# Side-chain swaps in an antibody against archaemetzincin

Target, archaemetzincin (residues written without a prefix): MGNNLALIATFGVDDFTGTTLSEAVDVLKEKFHLKGEYFGNFSPPLLNARDGQFYADAMLFHLTKIKPPSAVAILGITPYDIYSDGLNFVFGVASPHYRAAVVSYARLLTPDRELFISRVRKEVTHEMGHVFGLEHCTTPGCVMNFSNSLYEVDLKSENFCDRCRKKLEETLRGLGVI

Starting antibody Fv (heavy chain H: and light chain L:, each numbered sequentially): VH: QVQLQESGPGLVKPSETLSLTCTVSGGSISSSSGSWGWIRQPPGKGLEWIGSILFGETTFYNPSLKSRVTISVDTSKNQFSLKMNSMTAADTAVYYCARLPSPLGWPSGGSYNNFKNYWGQGTLVTVSS VL: QSALTQPPSVSGAPGQRVAISCTGSSANGGDLNTVHWYQQLPRTAPKLLIYGNVKRPSGVPDRFSGSQSGTSASLVITGLQPEDEADYFCQSSDHSLGSRVFGTGTKVTVL

Backbone model:
Amino acid sequence: MGNNLALIATFGVDDFTGTTLSEAVDVLKEKFHLKGEYFGNFSPPLLNARDGQFYADAMLFHLTKIKPPSAVAILGITPYDIYSDGLNFVFGVASPHYRAAVVSYARLLTPDRELFISRVRKEVTHEMGHVFGLEHCTTPGCVMNFSNSLYEVDLKSENFCDRCRKKLEETLRGLGVI
Amino acid sequence: QVQLQESGPGLVKPSETLSLTCTVSGGSISSSSGSWGWIRQPPGKGLEWIGSILFGETTFYNPSLKSRVTISVDTSKNQFSLKMNSMTAADTAVYYCARLPSPLGWPSGGSYNNFKNYWGQGTLVTVSS
Amino acid sequence: QSALTQPPSVSGAPGQRVAISCTGSSANGGDLNTVHWYQQLPRTAPKLLIYGNVKRPSGVPDRFSGSQSGTSASLVITGLQPEDEADYFCQSSDHSLGSRVFGTGTKVTVL
Repeated sequence: MGNNLALIATFGVDDFTGTTLSEAVDVLKEKFHLKGEYFGNFSPPLLNARDGQFYADAMLFHLTKIKPPSAVAILGITPYDIYSDGLNFVFGVASPHYRAAVVSYARLLTPDRELFISRVRKEVTHEMGHVFGLEHCTTPGCVMNFSNSLYEVDLKSENFCDRCRKKLEETLRGLGVI
Repeated sequence: QVQLQESGPGLVKPSETLSLTCTVSGGSISSSSGSWGWIRQPPGKGLEWIGSILFGETTFYNPSLKSRVTISVDTSKNQFSLKMNSMTAADTAVYYCARLPSPLGWPSGGSYNNFKNYWGQGTLVTVSS
Repeated sequence: QSALTQPPSVSGAPGQRVAISCTGSSANGGDLNTVHWYQQLPRTAPKLLIYGNVKRPSGVPDRFSGSQSGTSASLVITGLQPEDEADYFCQSSDHSLGSRVFGTGTKVTVL
């Protein structure tokens, strides 16, 4: 109970922020046994911002500086497009070292509300999987698959394969979350 | 184009401290993505990562070297530096500075673009009396 | 601290396929994290060849490919060319410690 707090921060807000926060809280509870609490909204760091994108690692670094010791993890959510080293864009970035992650929903947007929610849940699950030490996985359909495109996001499930799920449970037990 | 150049002494006496500097040109160390690091290669042998500094303040070190290594940044000179204490003959190597992908996190999703090589040419450091 | 294990050398004739393994050390418990591959041509600095286990940066020929199975990674060169004669290093990143470990290196010889 006492070691199950996960904070959620936003880097910018828009009309989809409320839905995204609600789904992130649900994923944290359902898949990670964490209580998600909103931490606040922050201006996206400008370090290495480019042509309509923010640098994901700068957002991640900001989270590492503001996460209090009382939180097991911190999740950043942004409506803005983001990139990381060597990639044209990323859906997110995570640090197991600092137990921090960032998810962008800029590229997940769609008029189909259920599809948007599905995409958000997959990406939050994926990044929080990394936060707790899971690696990219090649088991077909595992949420820990690396996705090169939105099409590949839509093909995978929001669930861990058996190997990833067992590894996650071991880590969460070791931390006293479960 | 970002270019890196190592500078410092080629000869160091046993037990003394190695000081190397990497000068970055064609880009700003403080505004560039990724991390800045040092890697060494003993003659005829493999590569050993020494450490990296992210955003000019957060350092990551090879655990086997951590007790005697310091990496720092001087943004006014667009340089980052390595100090390694207590040098021995086993530390004789070519020392490279490099801009490496950030060690901070695993990127997920997305497509790859052109990856640029950001290594200096290397400088030989010999530890000898 | 511990290097990842690679074969010291592999060889092949032009046009042949060679594969280089990279395995975790006992210090890593046998498991690998994300693996990158570097090519080092004689008397030059290393260059990134494969990023994120499988991804080939722009400008790297498609005859180079990578894979990873949890406890080992592999770099495969198909259609071996004389200019592929080089040293190849795997590198694992431990994102939990922010550390990087290189493999012992493999010299590829083109016969």

All structures and binding changes here are computed predictions, not laboratory measurements.

1. The first step pairs H:Y112E in CDR-H3 with L:K55I in CDR-L2. H:Y112 rests against L87 and hydrogen-bonds to N88 through its backbone, while L:K55 has no lasting target contact. Relative to the starting design, our first template, the pair makes a far poorer predicted binder and is dropped. The variant cannot be placed reliably, but a charged glutamate would plausibly suit the greasy L87 less than a ring does.

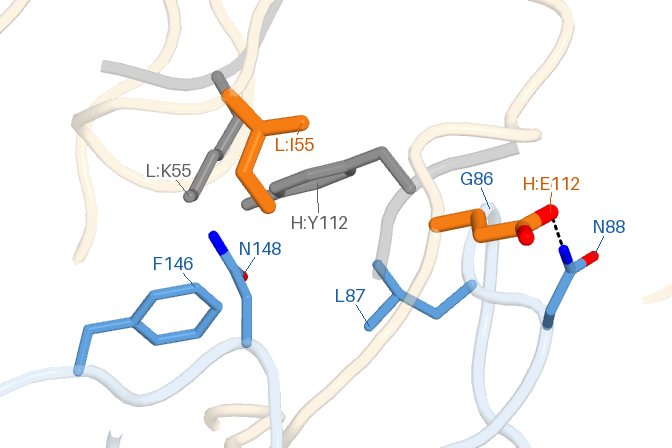
H:Y112E and L:K55I with target G86, L87, N88 and F146; in close-ups, old side chains are gray, new ones orange and target residues blue. In every panel, a dashed line is a polar contact in that particular model; the text follows the consensus of the predictions, so the two can differ.

2. Next come H:S30K and H:G109Q. H:S30 in CDR-H1 grazes L47, and H:G109 in CDR-H3 lies lightly against L87, F89–F91, F146 and S147. Predicted binding deteriorates sharply, so the template stays. No dependable binding geometry emerges. A glycine so closely surrounded may have no room for a side chain, though the lysine could also contribute.

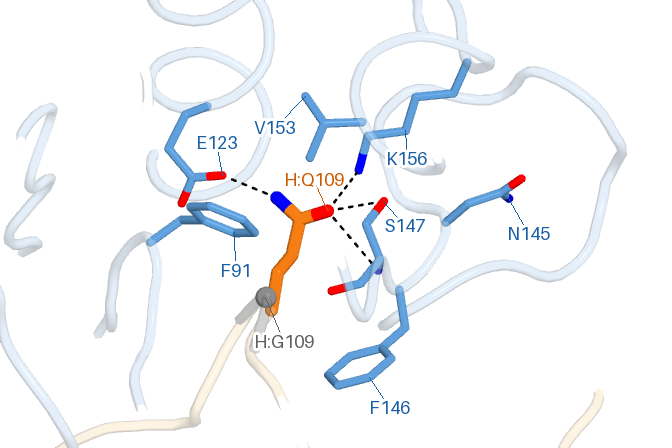
H:G109Q with target F91, E123, F146 and S147.

3. This step combines H:S111D and L:N33D. H:S111 hydrogen-bonds to N88 through both backbone and side chain, and L:N33 in CDR-L1 skims E135. The swaps seem to help predicted binding greatly, and both enter the template. H:D111 keeps the N88 bonds and adds backbone pairing and packing with F89, while L:D33 hydrogen-bonds to H136. Some contacts elsewhere are traded, but these short hydrogen-bond acceptors may anchor the loops better. Neither can be credited alone.

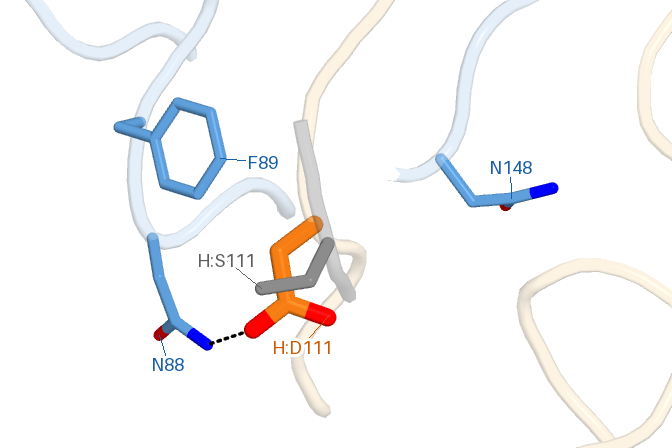
H:S111D with target N88, F89 and N148.

4. L:S96N and L:G98P both fall in CDR-L3, where L:S96 brushes P96 and L:G98 makes no consistent contact. Binding after these swaps is tentatively predicted to be reduced, and the template is retained. Neither new residue gains a partner, and H:S108 loses hydrogen bonds to E123 and E127. Proline may constrain the loop awkwardly, but the local contacts do not explain the result.

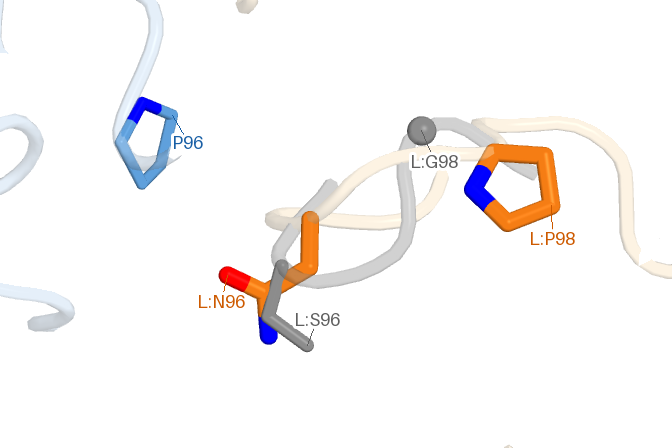
L:S96N and L:G98P with target P96.

5. Now consider H:S33P with H:N114D. H:S33 in CDR-H1 sits against N48 and Y55 and bonds to N48 through its backbone; H:N114 in CDR-H3 has no regular partner. Relative to the template, the pair makes a roughly equivalent predicted binder and is not adopted. H:P33 retains only the N48 packing, and H:D114 stays unengaged. The lost contacts may matter little, unless the swaps offset each other.

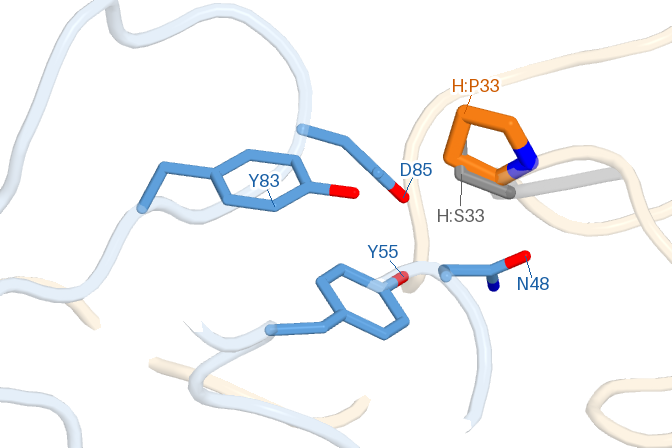
H:S33P with target N48, Y55 and D85.

6. The swaps here are H:G110L and L:N28W. H:G110 pairs its backbone with that of S147, and L:N28 in CDR-L1 just reaches K167. Computed binding falls steeply versus the template, and both are discarded. The variant's position on the target is uncertain. Both swaps add bulk, and leucine may crowd a turn that relies on glycine's small size and flexibility.

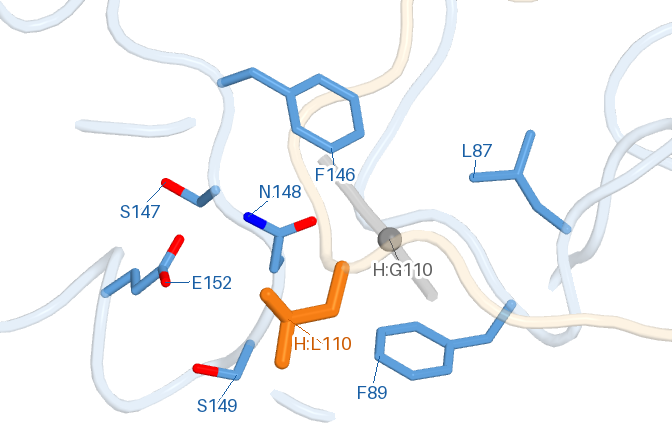
H:G110L, laid onto the template's pose, with target F89, F146, S147 and N148.

7. H:P107V and H:N113T both alter CDR-H3. H:P107 nestles against L87 and F146, with a backbone bond to H136. H:N113 lies along G86–N88, bonding to G86 and N88. The pair seems to hurt predicted binding badly and is set aside. H:V107 keeps L87 but exchanges F146 and H136 for V90 and V93. H:T113 loses the N88 hydrogen bond and the L87 contact. Neighboring contacts shift too, suggesting that the original residues help hold the loop's shape.

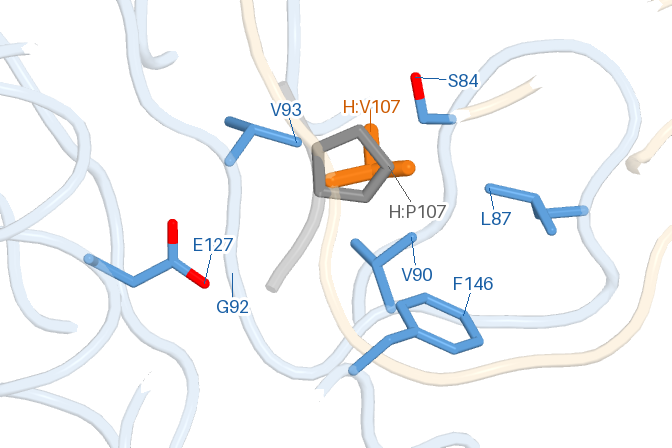
H:P107V with target L87, V90, V93 and F146.

8. This step makes H:G105D and H:G110D. The backbone of H:G105 bonds to D57, and that of H:G110 to S147. Binding after the swaps is tentatively predicted to be much reduced, leaving the template unchanged. No trustworthy complex is obtained. H:D105 would put negative charge near D57, inviting repulsion, and H:D110 may again overfill the turn.

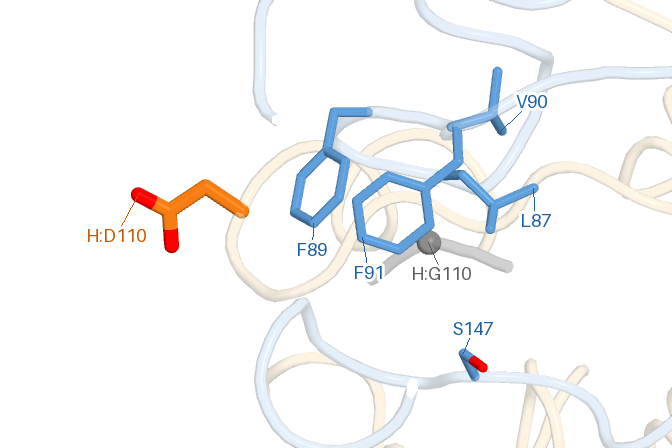
H:G110D, laid onto the template's pose, with target L87, F89, V90 and S147.

9. Next, H:T58I accompanies L:H95Y. H:T58 in CDR-H2 leans on F61, and L:H95 in CDR-L3 grazes P96. Relative to the template, the pair makes a better predicted binder and is carried forward. H:I58 reaches both F61 and Y98, while L:Y95 still only brushes P96. Elsewhere, H:F60 meets H97 and CDR-L1 reaches T138 and R163, although CDR-H3 gives up some hydrogen bonds. Nonpolar isoleucine probably suits this aromatic patch better than threonine, but its effect is not isolated.

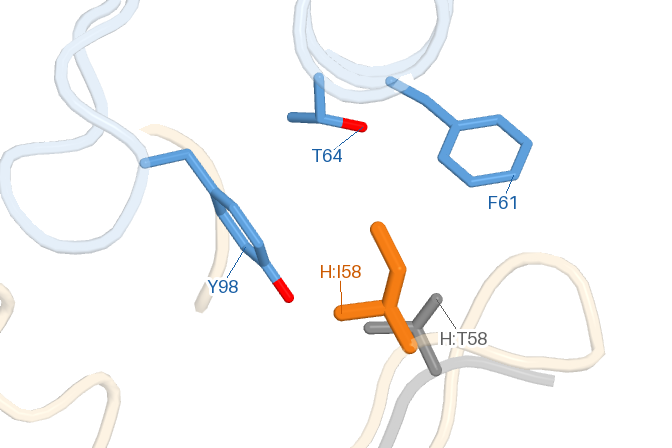
H:T58I with target F61, T64 and Y98.

10. Now take H:G34S and H:L104V. H:G34 in CDR-H1 makes backbone bonds to Y55 and D85, and H:L104 in CDR-H3 fits against L60 and Y98. Modelled binding deteriorates markedly, and the template stands. H:S34 keeps only the D85 bond. H:V104 gains a backbone bond to S95 but loses its hydrophobic contacts. Valine is probably too short for this patch, and serine may disturb CDR-H1.

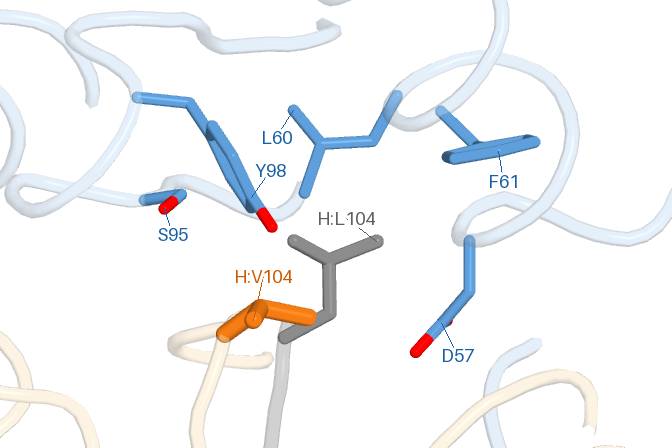
H:L104V with target L60, F61, S95 and Y98.

11. H:G34Q and H:G109D replace the glycine bonded to Y55 and D85 and the one lying lightly against F89–F91, F146 and S147. They seem to hurt predicted binding severely, and neither is kept. The model finds no convincing arrangement. Together with steps 2 and 10, this suggests little room at either position, although each swap has a companion.

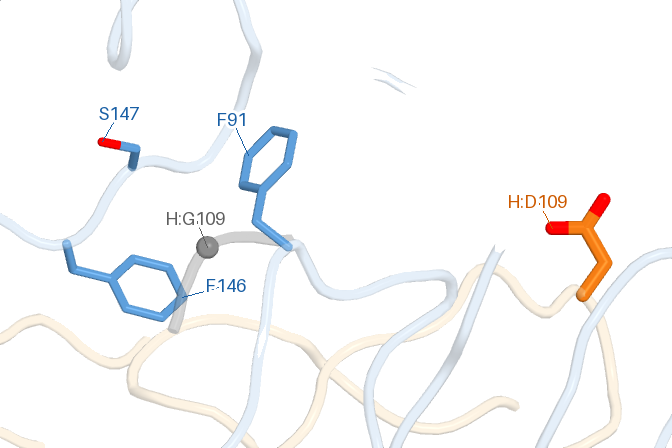
H:G109D, laid onto the template's pose, with target F91, F146 and S147.

12. Here H:F115Y is paired with L:S96N. H:F115 in CDR-H3 covers D85 and G86, while L:S96 skims P96, H97 and G133. Binding after these swaps is tentatively predicted to improve, and both join the template. H:Y115 keeps G86, and H:P101 now meets D85. L:N96 settles against G133 and hydrogen-bonds to its backbone, plausibly through its longer reach. It made no such bond in step 4, so any benefit likely depends on the surrounding residues.

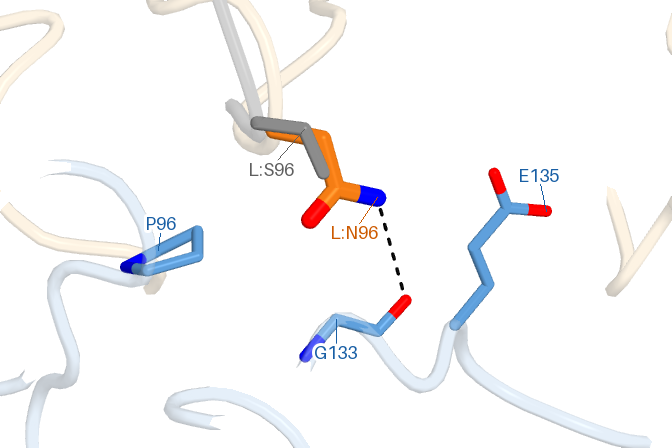
L:S96N with target P96, G133 and E135.

13. H:L104N comes with H:Y112F. H:L104 is tucked against L60, F61 and Y98, and H:Y112 against G86 and L87. Relative to the template, the pair makes a far poorer predicted binder and is dropped. Its placement is unreliable, but polar asparagine seems ill suited to leucine's hydrophobic patch. Losing the tyrosine hydroxyl may also matter.

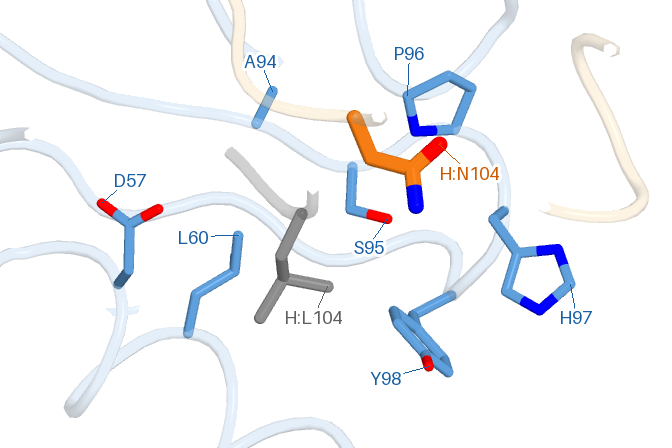
H:L104N with target L60, S95, P96 and Y98.

14. This step tries H:S108A and H:G110Q. H:S108 pairs its backbone with F91 and G92 and hydrogen-bonds to H126 and E127, part of this metalloprotease's zinc-binding motif. H:G110 now pairs with the N148 backbone. Predicted binding deteriorates sharply, and the template stays. No clear bound structure results. Alanine lacks the hydroxyl that serine bonds with, and glutamine may crowd the turn.

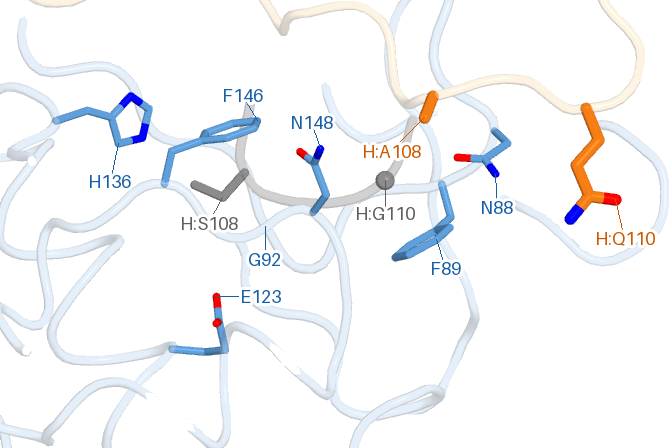
H:S108A and H:G110Q, laid onto the template's pose, with target N88, G92, F146 and N148.

The best design is the template from step 12, carrying H:T58I, H:S111D, H:F115Y, L:N33D, L:H95Y and L:S96N. It is predicted to bind far better than the start, with a confidently modelled interface.

Final sequence: VH: QVQLQESGPGLVKPSETLSLTCTVSGGSISSSSGSWGWIRQPPGKGLEWIGSILFGEITFYNPSLKSRVTISVDTSKNQFSLKMNSMTAADTAVYYCARLPSPLGWPSGGDYNNYKNYWGQGTLVTVSS VL: QSALTQPPSVSGAPGQRVAISCTGSSANGGDLDTVHWYQQLPRTAPKLLIYGNVKRPSGVPDRFSGSQSGTSASLVITGLQPEDEADYFCQSSDYNLGSRVFGTGTKVTVL

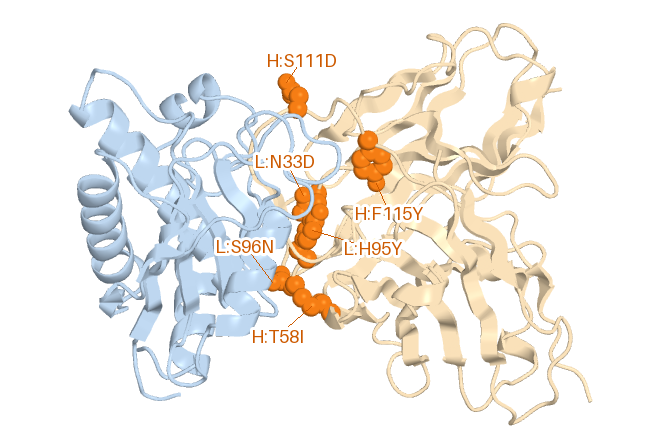
The final complex, with the target pale blue, the binder pale orange and side chains that differ from the start as orange spheres.

Against this target, the predictions favor a CDR-H3 whose backbone pairs with G86, N88, F91, G92, A94, S147 and N148. They favor keeping glycine at H:G105, H:G109 and H:G110, proline at H:P107 and the hydroxyl of H:S108 beside H126 and E127. H:W106, never varied, covers P96, H130 and E135, while H:Y112 and H:N113 line the G86–N88 loop. In CDR-H1, H:G34 is best left small beside Y55 and D85.

The patch around L60, F61 and Y98 appears to want sizeable hydrophobic side chains, supplied by H:F55, H:I58 and H:L104. Short polar groups suit the other sites, with H:D111 near N88 and N148 and L:N96 near G133. Because the swaps came in pairs, individual preferences remain inferences. The predictions weigh most against enlarging the contact glycines, shortening H:L104 or making it polar, and replacing H:Y112.